# Fitting a helical minibinder to a Micrococcales transcriptional repressor

This site poses a problem of mixed chemistry. The target, a transcriptional repressor from Micrococcales, presents charged side chains, hydroxyls and backbone groups interspersed with hydrophobic surface. A binder gains by shielding that surface from water, but must compensate for every polar group it covers along the way. Ours is a helical protein of 85 residues.

Target sequence, possibly one domain of the protein: MTIRRTTWQKTAVFEALSQDNIFVSAQELHQKLLFGGQKLGLTTVYRALTDLVEAGQADVLAGEDNEMRYRVCSNEHHHHLICRKCGNAVEFDLDGFEAEVSALAVKHGYKDVAHSIELFGICEKCGMSA

Starting binder: PSAMARALLLVVRVYRRAPRMSAAELDEEVFEAEERALEVYRSAGVPITDSLMLRAAPRADEMDRLAEAGDVARLEEIERELLRQ

The predicted pose of the binder on its target:
Amino acid sequence: MTIRRTTWQKTAVFEALSQDNIFVSAQELHQKLLFGGQKLGLTTVYRALTDLVEAGQADVLAGEDNEMRYRVCSNEHHHHLICRKCGNAVEFDLDGFEAEVSALAVKHGYKDVAHSIELFGICEKCGMSA
Amino acid sequence: PSAMARALLLVVRVYRRAPRMSAAELDEEVFEAEERALEVYRSAGVPITDSLMLRAAPRADEMDRLAEAGDVARLEEIERELLRQ
């Protein structure tokens, strides 16, 4: 059906998107790929991102500049450790905690329980800079 | 032909030759063709905006097939649709 073969291109886009835990634009991602030595055209990057979003592998949101920004989508419930200085976000799981919370809700007859946990600090890079 | 039709033909023509190429040759020629295609847009004054690219992406397979078939008239019709706000 598709004339173009984009399997490695979609993988390269996904891997590049996965390296940083921030939302990035398609054009920023394209430049990152080029600087990293991956020769992909801008049109290919847009097609790959569209495919990743449709497959549920990437999240998209509109930035303040009306430019769409992308990040790898997790299908798991995840929490973030966020640097207050640079905005870097480390994703982490609390699997034992999640099970405990679920058991607590059931024990007390609560349904549809939701929670959010975000940790804020200073990353090593920002802590080393004067 | 219009800027979009010309840009698409540059890339589709590379894929038409793909069975005669190694994977590395194809990748390099596709990249070069996409760069030339962007220059076609720039020369024609068509802005390569996020909005245009995202509206075009769902139509990409259709447009590629029309370019391969040489249906320039249909491609130009789609281009007019995409350039409307």

Every structure and binding effect described here is computed, not measured. Each variant is compared with the template, the best design so far. Mutations come in pairs, so an outcome belongs to both.

## Tyr15 to Met, Phe31 to Tyr

These mutations render the binder far less potent in prediction, with no reliable bound structure. In the template, Tyr15 rests against the target's Ile3 and Arg4, and Phe31 against its Leu34, Lys39 and Leu40. Losing one ring or bringing a hydroxyl near the leucines could each be costly.

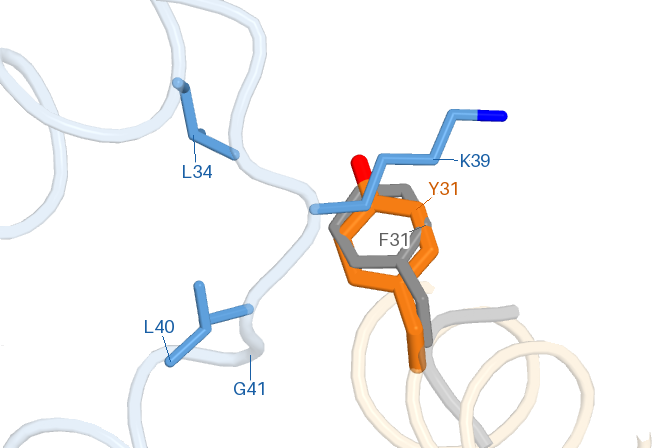
Phe31 to Tyr, with the old side chain gray, the new one orange, and target Leu34, Lys39, Leu40 and Gly41 blue. In every panel, a dashed line is a polar contact in that particular model; the description keeps to bonds found in a majority of the models.

## Met53 to Glu, Glu68 to Phe

This pair is likely a setback. The binder's Met53 covers target Leu42, Thr43 and Tyr46, whereas glutamate keeps only Tyr46, suggesting that a charge suits this patch poorly. Phe68 adds target Met1 to the existing Ile3 contact, but the binder's Glu34 loses its salt bridge to target Arg4.

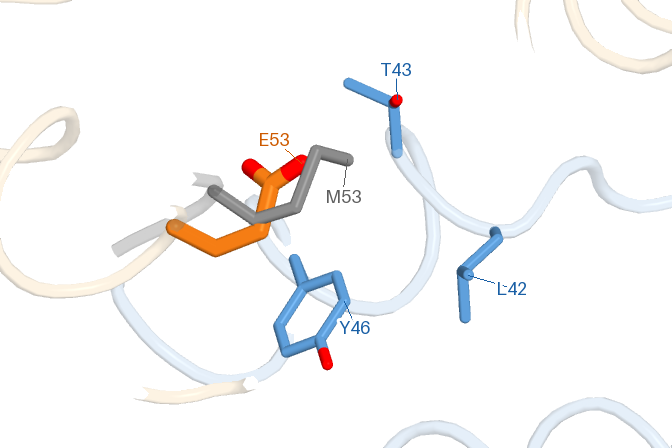
Met53 to Glu beside target Leu42, Thr43 and Tyr46.

## Phe31 to Trp, Glu34 to Arg

The change seems to hurt predicted binding badly, leaving the binder's position uncertain. The template's Glu34 pairs with target Arg4 and hydrogen-bonds to target Thr44 and the Gly41 backbone. Arginine reverses that charge, while tryptophan may crowd the target's leucines.

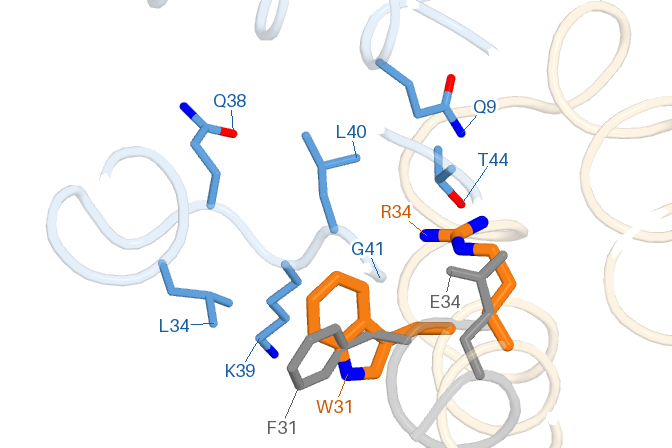
Phe31 to Trp and Glu34 to Arg near target Leu34, Lys39, Leu40, Gly41 and Thr44.

## Glu34 to Thr, Glu68 to Met

These mutations are predicted to leave the binder much less potent, and no dependable complex emerges. Threonine is uncharged and probably too short to reach all of glutamate's partners. Methionine removes another negative charge, next to target Ile3.

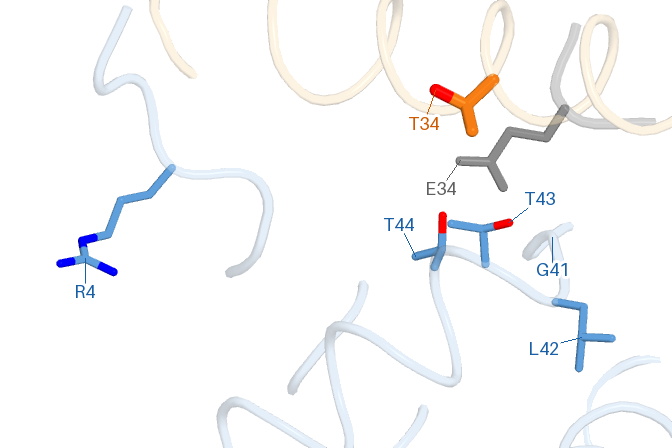
Glu34 to Thr with target Arg4 and Gly41 through Thr44.

## Glu28 to Tyr, Glu34 to Thr

This variant is likely a major setback, again without a trustworthy bound structure. The template's Glu28 forms a salt bridge with target Lys39, as Glu34 does with target Arg4. Both replacements offer a hydroxyl, which can hydrogen-bond but cannot balance a positive charge.

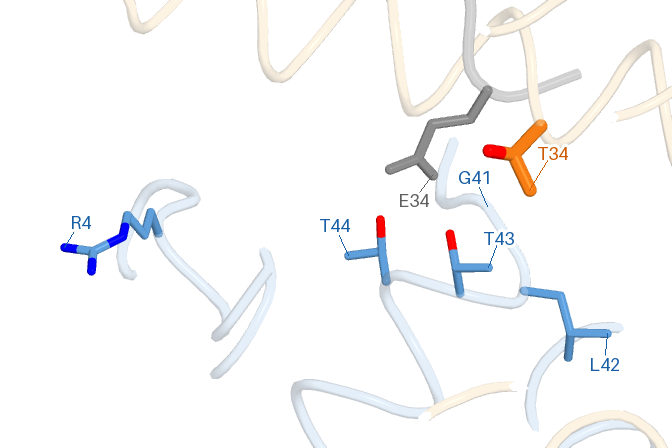
Glu34 to Thr near target Arg4, Gly41, Thr43 and Thr44.

## Phe31 to Val, Asp50 to Pro

The change appears to hurt modelled binding severely, and the binder cannot be placed reliably. The template's Asp50, in its third helix, hydrogen-bonds to target Tyr46 and the Met68 backbone. Proline has no such polar side chain and may strain the helix, while valine offers less packing surface than phenylalanine.

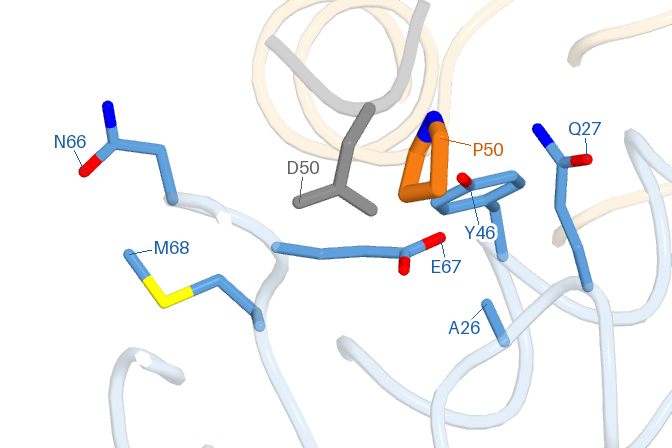
Asp50 to Pro, laid onto the template's pose, near target Gln27, Tyr46, Glu67 and Met68.

## Tyr15 to Ser, Ile48 to Val

These mutations lower the binder's predicted potency. Ser15 keeps contact with target Ile3 but loses Arg4. In the binder's loop, Ile48 only grazes target Gln27 and Leu42, whereas Val48 makes a backbone hydrogen bond to Gln27. The binder also shifts, and its Glu34 loses the salt bridge to target Arg4, so the losses may outweigh the new bond.

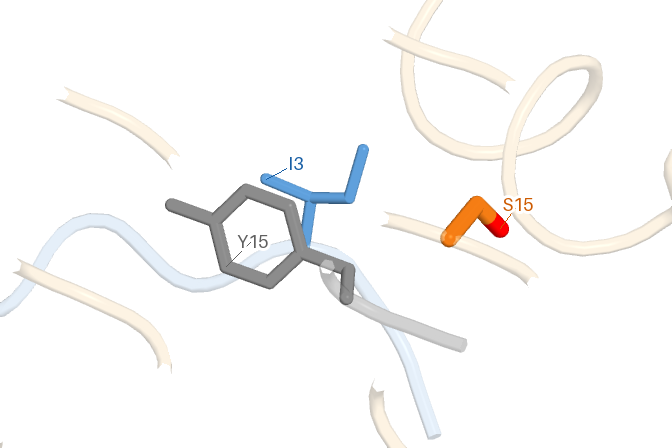
Tyr15 to Ser beside target Ile3, with the old binder laid onto the new pose.

## Leu26 to Phe, Ala57 to Tyr

This pair is likely an improvement, and it becomes the template. Where the binder's Ala57 meets only target Thr50, tyrosine also lies against Arg47, whose long, flat-ended side chain is a plausible partner for a ring. Binder position 26 just brushes target Arg5 before and after.

Elsewhere, the binder's Glu34 gains a hydrogen bond to the backbone of target Thr44, and its Glu35 gains one to target His30, while its Val11 and Tyr15 lose their packing. The benefit may therefore be spread across the interface.

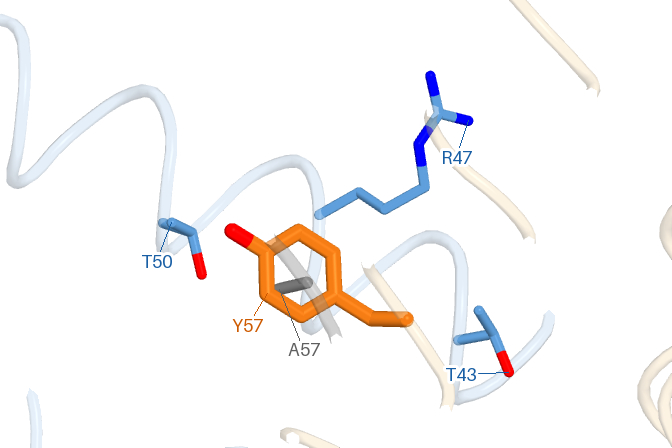
Ala57 to Tyr with target Thr43, Arg47 and Thr50.

## Phe31 to Leu, Asp64 to Ala

The change seems to hurt greatly, with no credible complex predicted. In the new template, Asp64 forms salt bridges with target Arg5 and Arg47, which alanine cannot do. Leucine keeps binder position 31 hydrophobic but may not reproduce the fit of a flat ring.

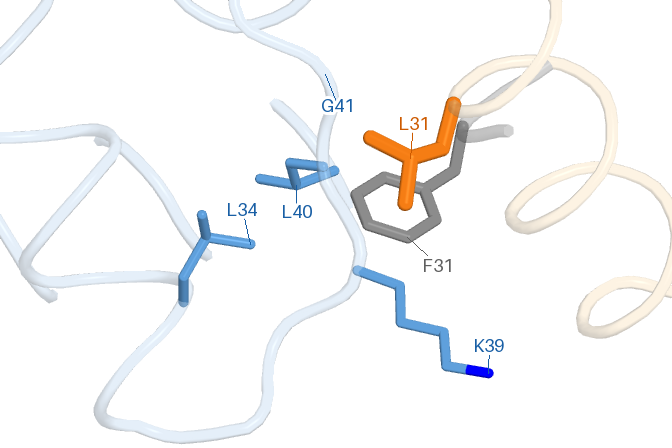
Phe31 to Leu among target Leu34, Lys39, Leu40 and Gly41.

## Phe31 to Arg, Glu34 to Ile

These mutations are expected to render the binder far less potent, and its placement is unresolved. Arginine brings positive charge toward the target's leucines and Lys39, while isoleucine cannot make glutamate's hydrogen bonds to target Thr44. Both look mismatched to their surroundings.

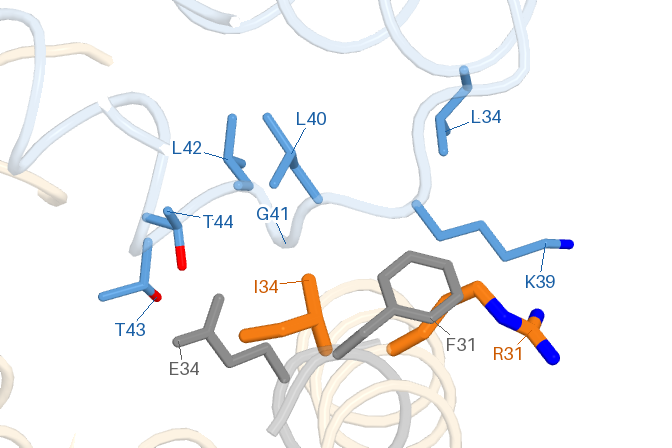
Phe31 to Arg and Glu34 to Ile with target Leu34 and Lys39 through Thr44.

## Phe31 to Tyr, Ile48 to Trp

This variant is likely a large setback. Tyr31 retains the contacts with target Leu34, Lys39 and Leu40, and Trp48 trades the template's backbone hydrogen bond to target Gln27 for packing against Gln27, Leu42 and Tyr46. However, the binder's Asp50 loses its hydrogen bond to target Tyr46, and its Met53 loses target Leu42. The bulky indole may displace these neighbors, though the contacts do not fully explain so large a drop.

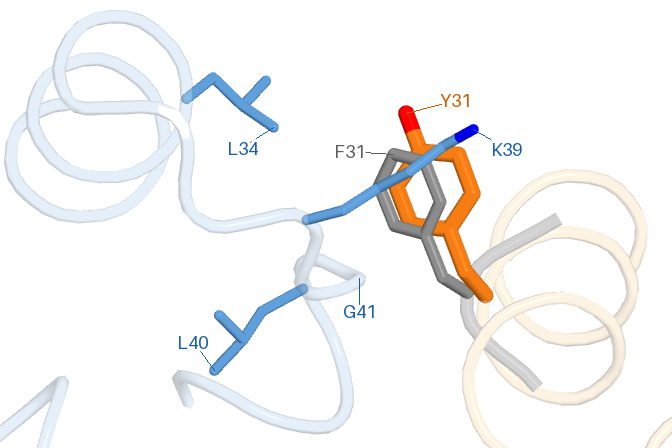
Phe31 to Tyr beside target Leu34, Lys39, Leu40 and Gly41.

## Leu38 to Val, Leu54 to Gln

The change seems to hurt predicted binding. Val38 still touches target Leu42, but Gln54 only skims target Tyr46, where leucine packs against it. The binder's Asp50 also loses its hydrogen bond to that tyrosine. A polar amide is probably a poorer partner for this ring.

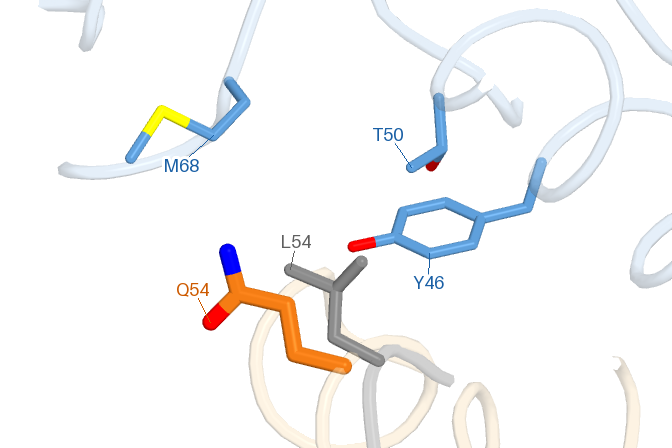
Leu54 to Gln with target Tyr46, Thr50 and Met68.

## Glu35 to Arg, Ile48 to Met

These mutations sharply reduce computed potency and yield no reliable complex. The template's Glu35 hydrogen-bonds to target His30, and arginine puts a positive donor in place of that acceptor. Methionine could in principle keep the backbone bond to target Gln27, so its role is unclear.

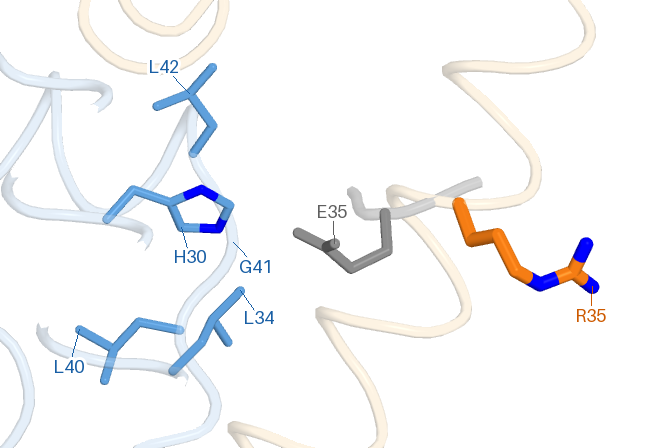
Glu35 to Arg, laid onto the template's pose, near target His30, Leu34 and Leu40.

## Phe26 to Tyr, Asp50 to Leu

This pair is likely a setback. Tyr26 exchanges a glancing contact with target Arg5 for a hydrogen bond to Thr43 and packing against Arg47. Leu50 gives up hydrogen bonds to target Tyr46 and Met68 and settles against Gln27, Leu42 and Tyr46. The binder shifts, breaking its Asp27 hydrogen bond to target Trp8 and its Glu28 salt bridge to target Lys39. New local contacts can come at a price elsewhere.

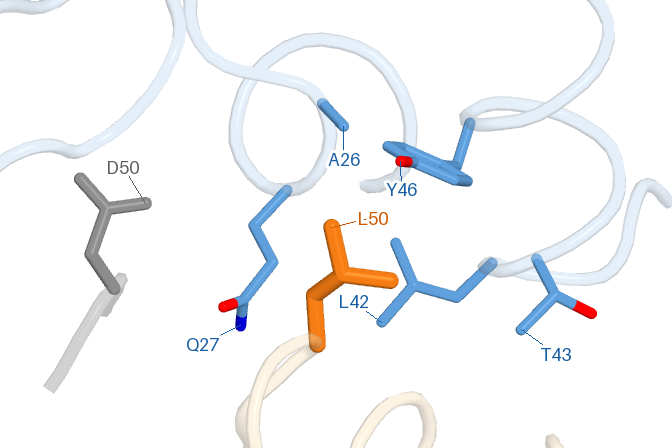
Asp50 to Leu near target Gln27, Leu42 and Tyr46, with the old binder laid onto the new pose.

## Ile48 to Trp, Tyr57 to Arg

The change appears to hurt considerably, leaving the modelled complex in doubt. The template's Tyr57 lies against target Arg47 and Thr50, where another arginine would probably be repelled. Tryptophan may again crowd the binder's loop near target Gln27.

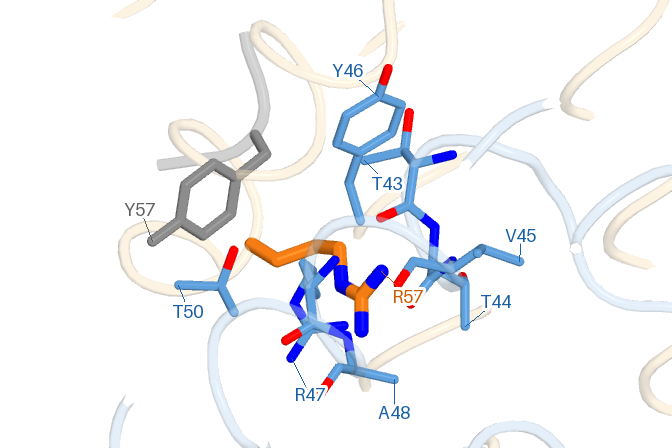
Tyr57 to Arg, laid onto the template's pose, near target Thr43, Tyr46, Arg47 and Thr50.

## Ile48 to Ser, Glu68 to Phe

These mutations render the binder much less potent in prediction, with no settled placement. The template's Ile48 bonds to target Gln27 through its backbone, and Glu68 touches target Thr2. Such modest contacts do not account for the size of the loss.

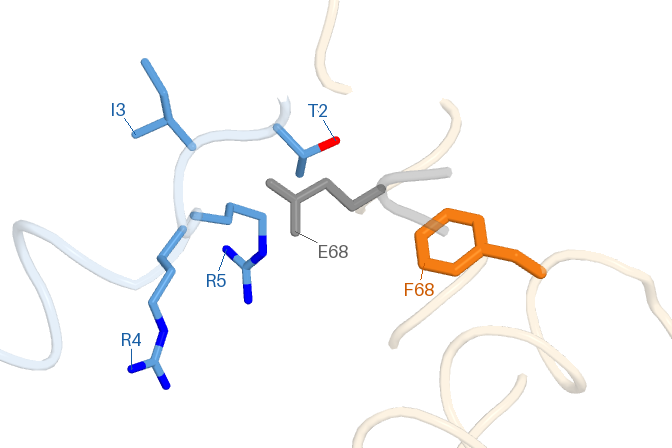
Glu68 to Phe, laid onto the template's pose, beside target Thr2 through Arg5.

## Phe26 to Tyr, Glu68 to Asn

This variant is likely a severe setback, and its bound structure is uncertain. In the template, Phe26 hardly reaches target Arg5, and Glu68 rests on target Thr2. Removing negative charge near the target's basic amino-terminal segment might matter, but the contacts give no clear cause.

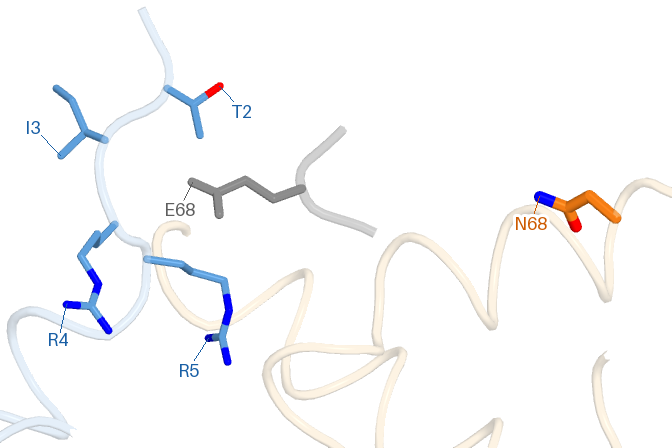
Glu68 to Asn, laid onto the template's pose, with target Thr2, Ile3, Arg4 and Arg5.

## Tyr57 to Ala, Ala60 to Glu

The change seems to help predicted binding, and this variant becomes the template. Ala57 surrenders tyrosine's packing against target Arg47 and Thr50. One helical turn along, Glu60 lies against target Thr43 and Arg47, which alanine there scarcely reaches. It plausibly takes over the covering of Arg47 with a compatible charge, although it forms no salt bridge.

The binder's Tyr15 also gains a hydrogen bond to target Arg47, and its Glu34 gains one to the backbone of target Thr43, while its Glu35 loses target His30.

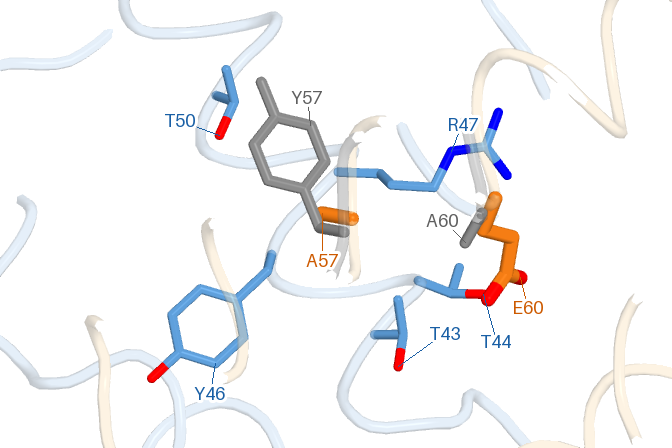
Tyr57 to Ala and Ala60 to Glu with target Thr43, Thr44, Tyr46, Arg47 and Thr50.

## The resulting design: Leu26 to Phe, Ala60 to Glu

Best design overall: PSAMARALLLVVRVYRRAPRMSAAEFDEEVFEAEERALEVYRSAGVPITDSLMLRAAPREDEMDRLAEAGDVARLEEIERELLRQ

With position 57 back to alanine, only Phe26 and Glu60 differ from the start. This design is predicted to bind far better than the starting binder, and its interface is modelled with confidence.

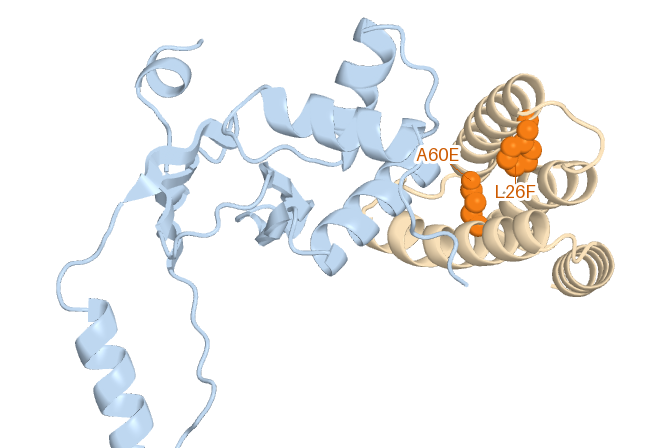
The whole complex, target pale blue and binder pale orange, with the changed side chains Phe26 and Glu60 as orange spheres.

## What this target wants from a binder

On the binder's second helix, the predictions favor phenylalanine at 31, against target Leu34, Lys39 and Leu40, and glutamate at 34, hydrogen-bonded to target Thr43 and Thr44. Those threonines lie near the start of a helix, where exposed backbone NH groups generally welcome a carboxylate. Every variant altering either binder position fares far worse, though always alongside another mutation. Nearby, the binder's Asp27 bonds to target Trp8 and Gln9, and its Glu28 pairs with target Lys39.

Over target Leu42, Tyr46 and Met68, the predictions favor hydrophobic side chains at binder positions 38, 53 and 54, with Asp50 supplying hydrogen bonds and Ile48 retained in the loop. Around target Arg47 they favor the binder's acidic Glu60, Asp61 and Asp64, joined by Tyr15, while its Glu68 pairs with target Arg5.

The predictions argue against adding arginine to this interface, removing its acids, putting polar groups on the hydrophobic patch, or enlarging binder position 48. They favor a binder that covers the target's leucines and tyrosine with hydrocarbon and meets its basic residues and exposed backbone with carboxylates.